# Mutations in a minibinder against a bacterial DUF3253 domain-containing protein

The surface that the binder covered on this bacterial DUF3253 domain-containing protein combined charged and polar helical faces, loops bearing aromatic residues, and an arginine on a strand. The 91-residue starting design met it mainly through its fifth helix. All structures and outcomes described here were predicted by computation, and no affinity was measured.

Target sequence: MTVAARETALALLASRSPDATVCPSEVARAIAPKEAWRDAMPLVHAAIDGLVEEGQVRLSWKGRPLAVRDGPYRIGRATPPS

Starting binder: MSFVEEILEIFEKNPKLASLFEDIAEDIRKNPEMRKTWIERNPEKFSELIELMRKALGLEEEEEEALADALATWIEFDEFDKIYELWKKRR

Each step introduced mutations into the parent, the best binder design up to that point.

## Step 1: Glu6Lys and Leu67Tyr

Glu6Lys with Leu67Tyr made binding less likely, by the model, and the starting design remained the parent. Glu6 had formed a salt bridge with target Lys62, while Leu67 grazed target Trp61 and Pro72. The mutant could not be placed reliably, leaving charge repulsion and crowding as conjectures.

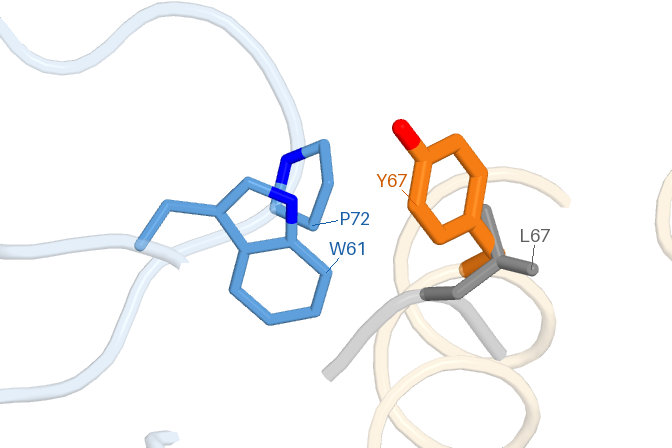
Leu67Tyr near target Trp61 and Pro72, with the old side chain gray, the new one orange and target residues blue. Dashes in these pictures mark polar contacts in a single prediction; the text counts only contacts that most of the models share.

## Step 2: Glu63Asp and Glu76Tyr

With Glu63Asp and Glu76Tyr, the design was predicted more likely to bind and became the parent. Asp63 stayed against target Trp61 and exchanged packing on target Lys62 for a hydrogen bond to its backbone. Glu76 had sat near the like-charged target Asp39, whereas Tyr76 hydrogen-bonded to that residue and lay against both it and target Arg38. Relieved repulsion plausibly helped, although neither mutation was tested alone.

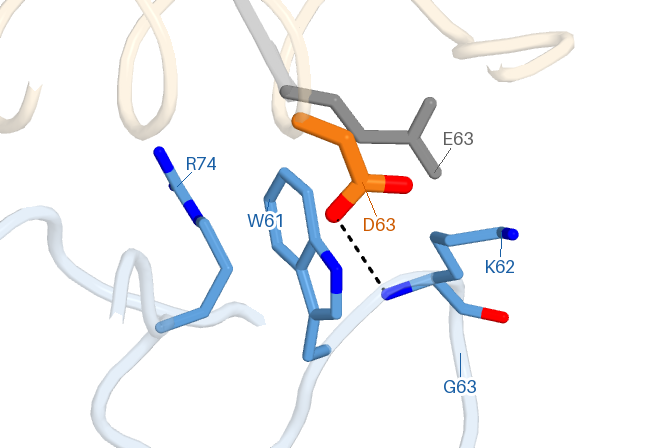
Glu63Asp beside target Trp61, Lys62, Gly63 and Arg74.

## Step 3: Ala66Gly and Ala72Ile

The model rated the Ala66Gly and Ala72Ile mutant less likely to bind, and it was dropped. Ala66 had lightly touched a target patch including Cys23, Trp61 and Tyr73, and Ala72 had rested on target Arg38. No dependable complex emerged, but glycine may have loosened the fifth helix, or isoleucine crowded the arginine.

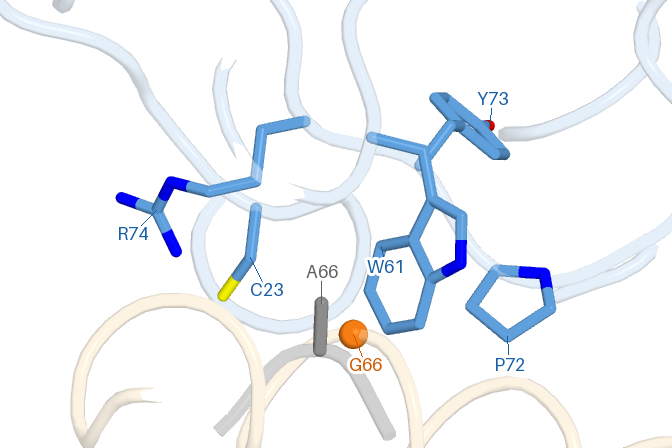
Ala66Gly among target Cys23, Trp61, Pro72, Tyr73 and Arg74.

## Step 4: Ala72Gly and Thr73Asp

Ala72Gly and Thr73Asp raised the modelled likelihood of binding, and both were carried forward. Gly72 largely withdrew from target Arg38. Where Thr73 had only brushed target Met41, Asp73 packed against it, formed a salt bridge with target Arg38 and hydrogen-bonded to target His45. A carboxylate appeared to suit these neighbours, though the glycine may also have contributed.

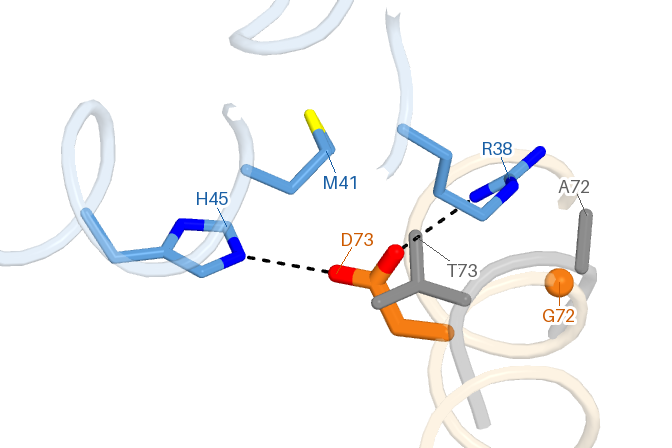
Thr73Asp and Ala72Gly with target Arg38, Met41 and His45.

## Step 5: Leu67His and Tyr76Glu

Binding was predicted far less likely after Leu67His and Tyr76Glu, so the parent stood. The mutations replaced a leucine at the edge of target Trp61 and Pro72, and the ring that lay on target Arg38 and Asp39. Renewed repulsion from Asp39 was plausible, but the mutant's placement was too uncertain to show it.

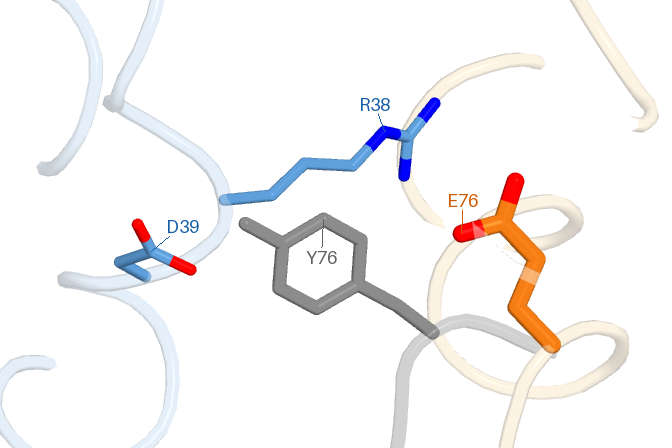
Tyr76Glu beside target Arg38 and Asp39.

## Step 6: Ala68Leu and Asp69Glu

Ala68Leu with Asp69Glu left the design less likely to bind in the model, and neither was kept. Position 68 remained marginal to target Arg38. Glu69 reached target Trp37 but lacked the aspartate's hydrogen bonds to the side chain and backbone of target Ser25, and binder Asp73 lost its bond to target His45. The extra methylene may have misaligned these polar contacts.

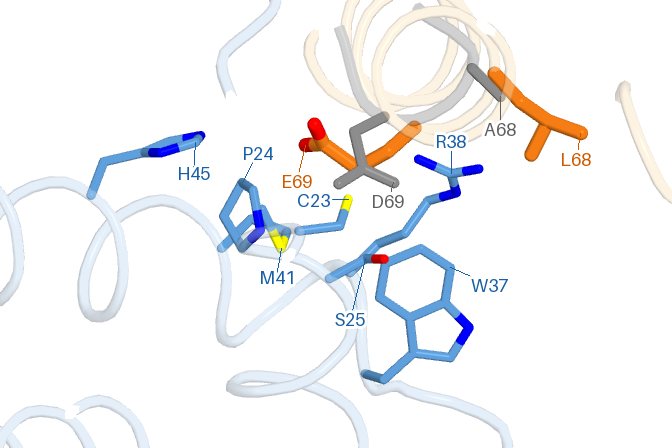
Asp69Glu and Ala68Leu near target Ser25, Trp37, Arg38, Met41 and His45.

## Step 7: Glu65Lys

Glu65Lys alone gave a design more likely to bind, by the model, and this became the parent. Both side chains rested on target Cys23. Lysine gave up a salt bridge with target Arg74 but removed a negative charge near target Glu26, and binder Asp63 now paired with Arg74. Better charge matching probably outweighed the losses, which included the bridge from binder Asp73 to target Arg38.

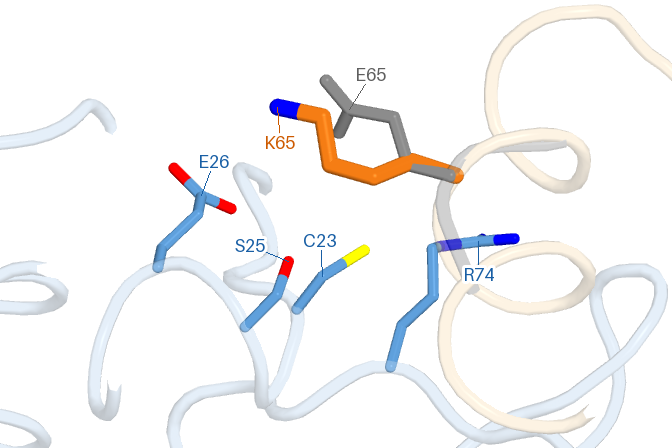
Glu65Lys with target Cys23, Ser25, Glu26 and Arg74.

## Step 8: Ser2His and Asp63Trp

Ser2His and Asp63Trp lowered the predicted likelihood of binding and were discarded. Position 2 scarcely reached target Asp70 in either form. Trp63 spread across target residues 60 to 63 and Arg74, but lost the hydrogen bond to the target Lys62 backbone. Salt bridges from binder positions 62 and 63 to Arg74 also disappeared, suggesting that broader packing could not replace polar pairing.

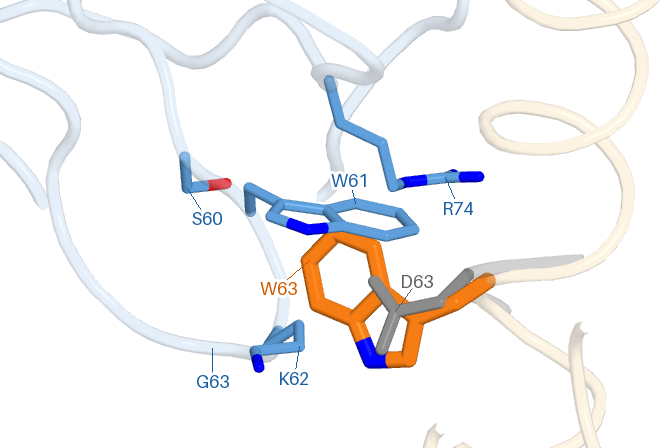
Asp63Trp against target Ser60, Trp61, Lys62, Gly63 and Arg74.

## Step 9: Leu59Trp

The Leu59Trp mutant was far less likely to bind, by the model, and leucine was retained. From the loop before the fifth helix, Leu59 had contacted target Trp61 and Lys62. Tryptophan kept only Lys62, and binder Glu62 and Asp63 lost their salt bridges with target Arg74. The larger ring probably displaced this end of the interface.

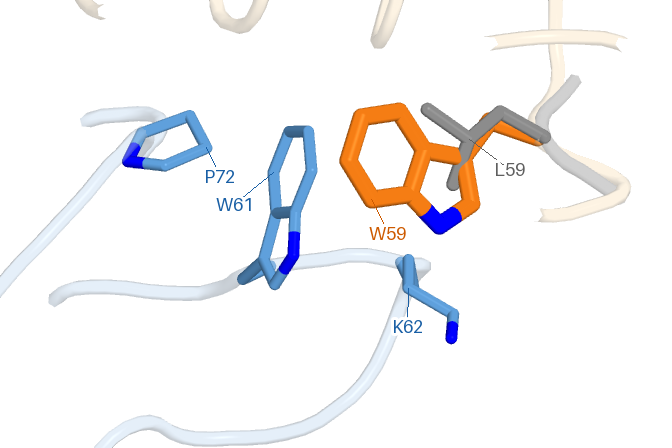
Leu59Trp near target Trp61, Lys62 and Pro72.

## Step 10: Glu12Lys

Glu12Lys left the predicted likelihood of binding essentially unchanged and was not adopted. Neither side chain at this first-helix position made lasting contact with the target, consistent with the tolerated charge reversal.

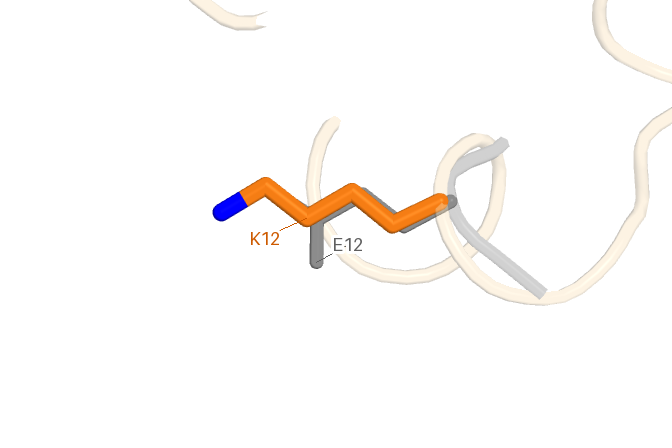
Glu12Lys, with no target residue near enough to draw.

## Step 11: Ala66Gly and Asp69Phe

Together, Ala66Gly and Asp69Phe made binding far less likely in the model, and the parent was kept. Gly66 lost most of the contact with target Trp61. Phe69 gained packing on target Cys23, Pro72 and Tyr73 but made no hydrogen bonds to target Ser25, while binder Asp63 lost its polar links. Either mutation could have been responsible.

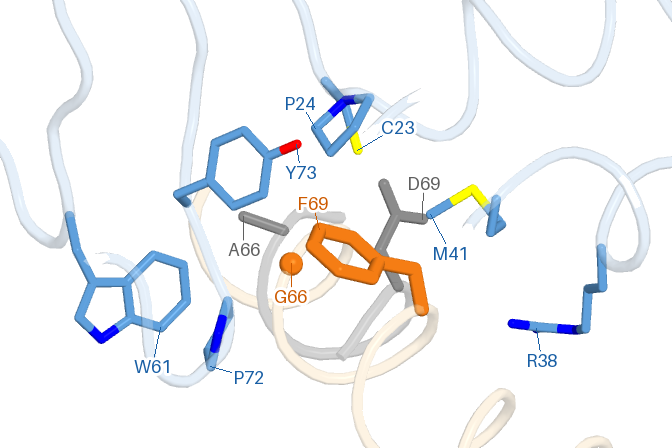
Asp69Phe and Ala66Gly among target Cys23, Pro24, Met41, Trp61, Pro72 and Tyr73.

## Step 12: Ile39Val and Tyr76Ser

A design carrying Ile39Val and Tyr76Ser was computed to be less likely to bind and was set aside. Binder position 39, in the third helix, still only skimmed target Arg38. Serine, apparently too short, lost the tyrosine's packing and its hydrogen bond to target Asp39. The salt bridges to target Arg74 were also lost.

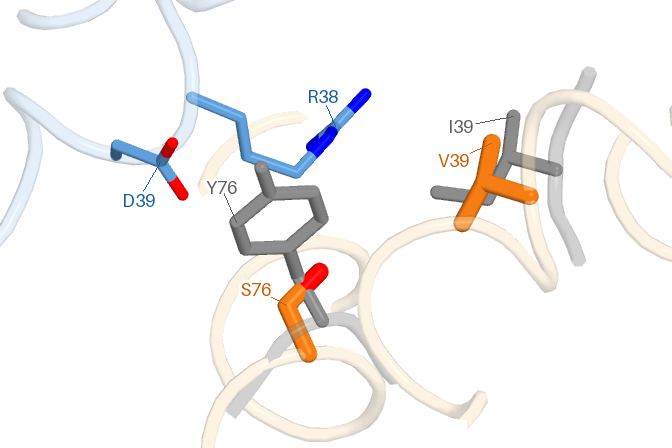
Tyr76Ser and Ile39Val beside target Arg38 and Asp39.

## Step 13: Asp69Glu and Tyr76Leu

The model judged binding far less likely with Asp69Glu and Tyr76Leu, and neither was retained. Glu69 kept the hydrogen bonds to target Ser25 this time but left target Pro24 and Met41, so broken Ser25 bonds could not explain both Glu69 designs. Leu76 preserved packing on target Arg38 but, lacking a hydroxyl, made no hydrogen bond to target Asp39.

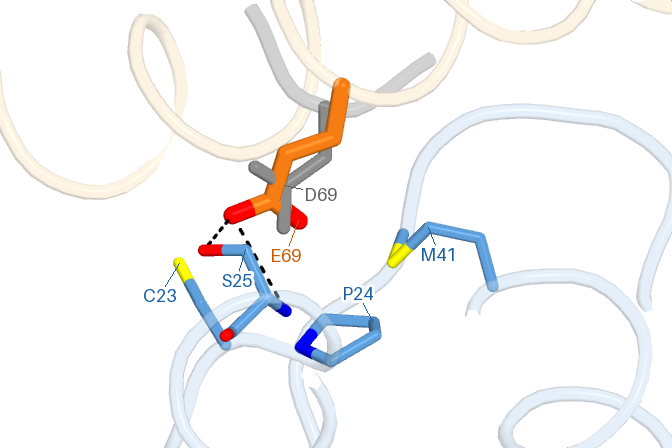
Asp69Glu with target Cys23, Pro24, Ser25 and Met41.

## Step 14: Asp69Lys and Tyr76Asp

Asp69Lys with Tyr76Asp sharply reduced the modelled likelihood of binding, leaving the parent in place. No trustworthy arrangement of the complex was obtained. By inference, lysine removed the hydrogen-bond acceptor facing target Ser25, and aspartate put negative charge where tyrosine had bonded to target Asp39.

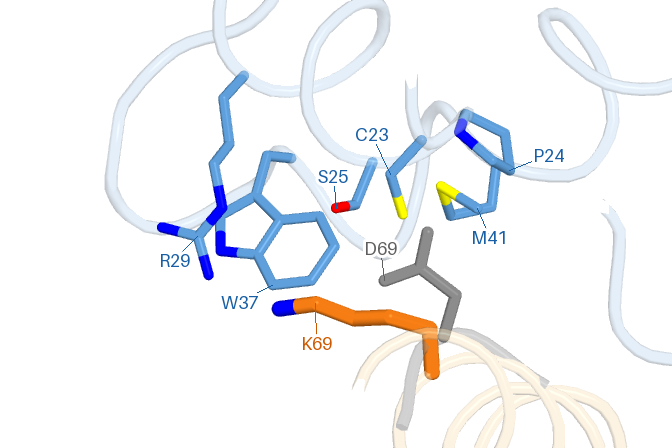
Asp69Lys near target Cys23, Pro24, Ser25, Arg29, Trp37 and Met41.

## Step 15: Ser19Lys and Phe80Leu

Ser19Lys and Phe80Leu produced a design predicted more likely to bind, which became the parent. Neither position, in the second and sixth helices respectively, steadily touched the target before or after. The contacts did not explain the gain.

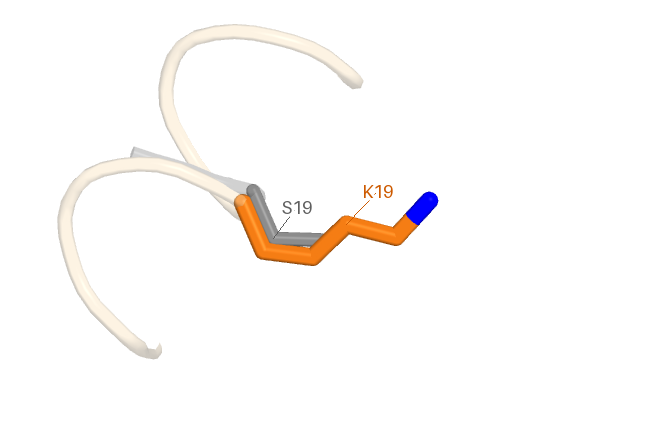
Ser19Lys, with no target residue close enough to show.

## Step 16: Ile39Val and Phe77Tyr

After Ile39Val and Phe77Tyr, binding was less likely by the model, and both were dropped. Val39 lost a faint contact with target Arg38. Tyr77 stayed on target Pro42 and added hydrogen bonding to the target backbone at Arg38 and Asp39, but binder Lys36 lost its salt bridge with Asp39. That loss, or the cost of desolvating the hydroxyl, may have outweighed the new bonding.

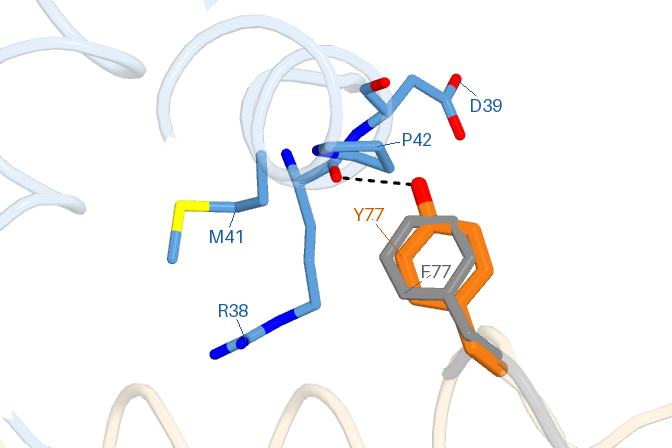
Phe77Tyr beside target Arg38, Asp39, Met41 and Pro42.

## Step 17: Glu6Ala and Phe46Tyr

The Glu6Ala and Phe46Tyr mutant was predicted about as likely to bind as the parent, which was kept. Ala6 gave up the salt bridge with target Lys62, while binder Leu57 gained a backbone hydrogen bond to that lysine. Position 46 remained peripheral to target Arg38. The bridge therefore seemed dispensable in this background.

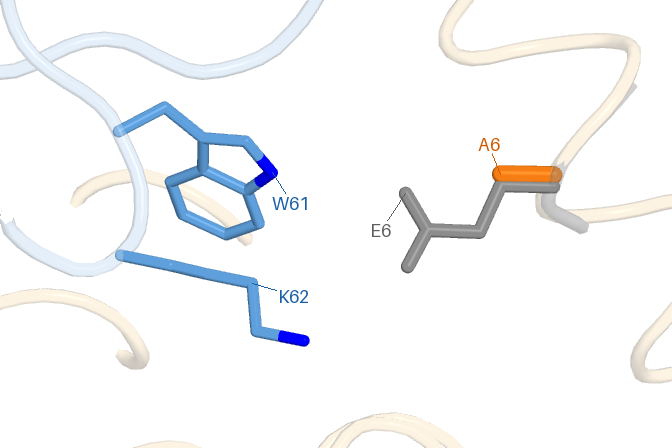
Glu6Ala near target Trp61 and Lys62.

## Step 18: Ala66Leu

Ala66Leu made the design less likely to bind, by the model, and was not kept. Leucine added target Cys23 and Arg74 to the alanine's contacts with target Trp61 and Tyr73. However, binder Asp63 lost its hydrogen bond to the target Lys62 backbone, and binder Lys65 left Cys23 for target Ser25, near the like-charged target Arg29. The added bulk seemingly disturbed its neighbours.

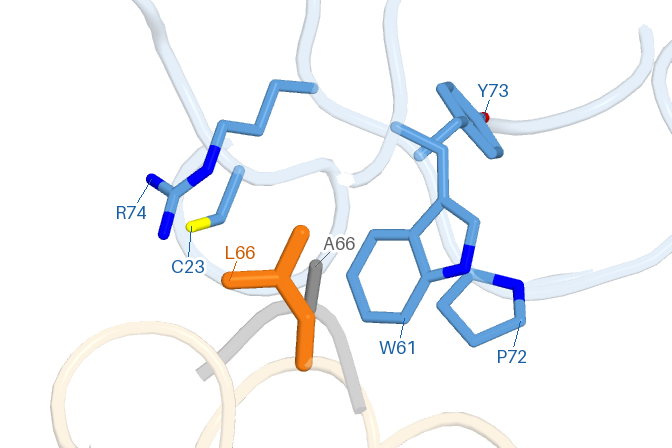
Ala66Leu among target Cys23, Trp61, Pro72, Tyr73 and Arg74.

## The final design

The best design came from step 15 and was predicted far more likely to bind than the start, with a confidently modelled interface. It carried Ser19Lys, Glu63Asp, Glu65Lys, Ala72Gly, Thr73Asp, Glu76Tyr and Phe80Leu.

Final binder: MSFVEEILEIFEKNPKLAKLFEDIAEDIRKNPEMRKTWIERNPEKFSELIELMRKALGLEEEDEKALADALGDWIYFDELDKIYELWKKRR

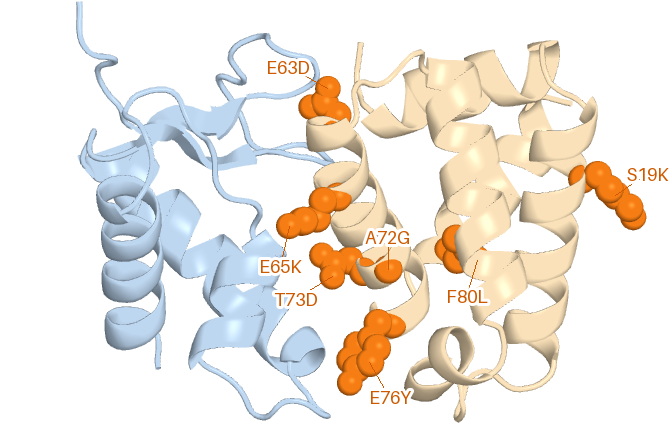
The final complex, with the target pale blue, the binder pale orange and side chains that differ from the start as orange spheres.

## What the predictions favored

The binder's fifth helix carried most of the interface. The predictions favored short acids along it: Asp63 by target Trp61, Lys62 and Arg74, Asp69 at target Ser25, and Asp73 at target Met41 and His45. They also favored Tyr76, able both to pack on target Arg38 and to hydrogen-bond to target Asp39, and Phe77, without a hydroxyl, on target Pro42. These preferences rested on paired mutations. Single mutations supported lysine over glutamate at binder position 65, and a small Ala66 and a medium-sized aliphatic Leu59 against target Trp61.

The predictions disfavored acids at binder positions 65 and 76, near target Glu26 and Asp39, and every design that replaced Asp69 or Tyr76. Bulky side chains at binder positions 59, 63 and 66 also fared poorly in the model, even where they touched more of the target.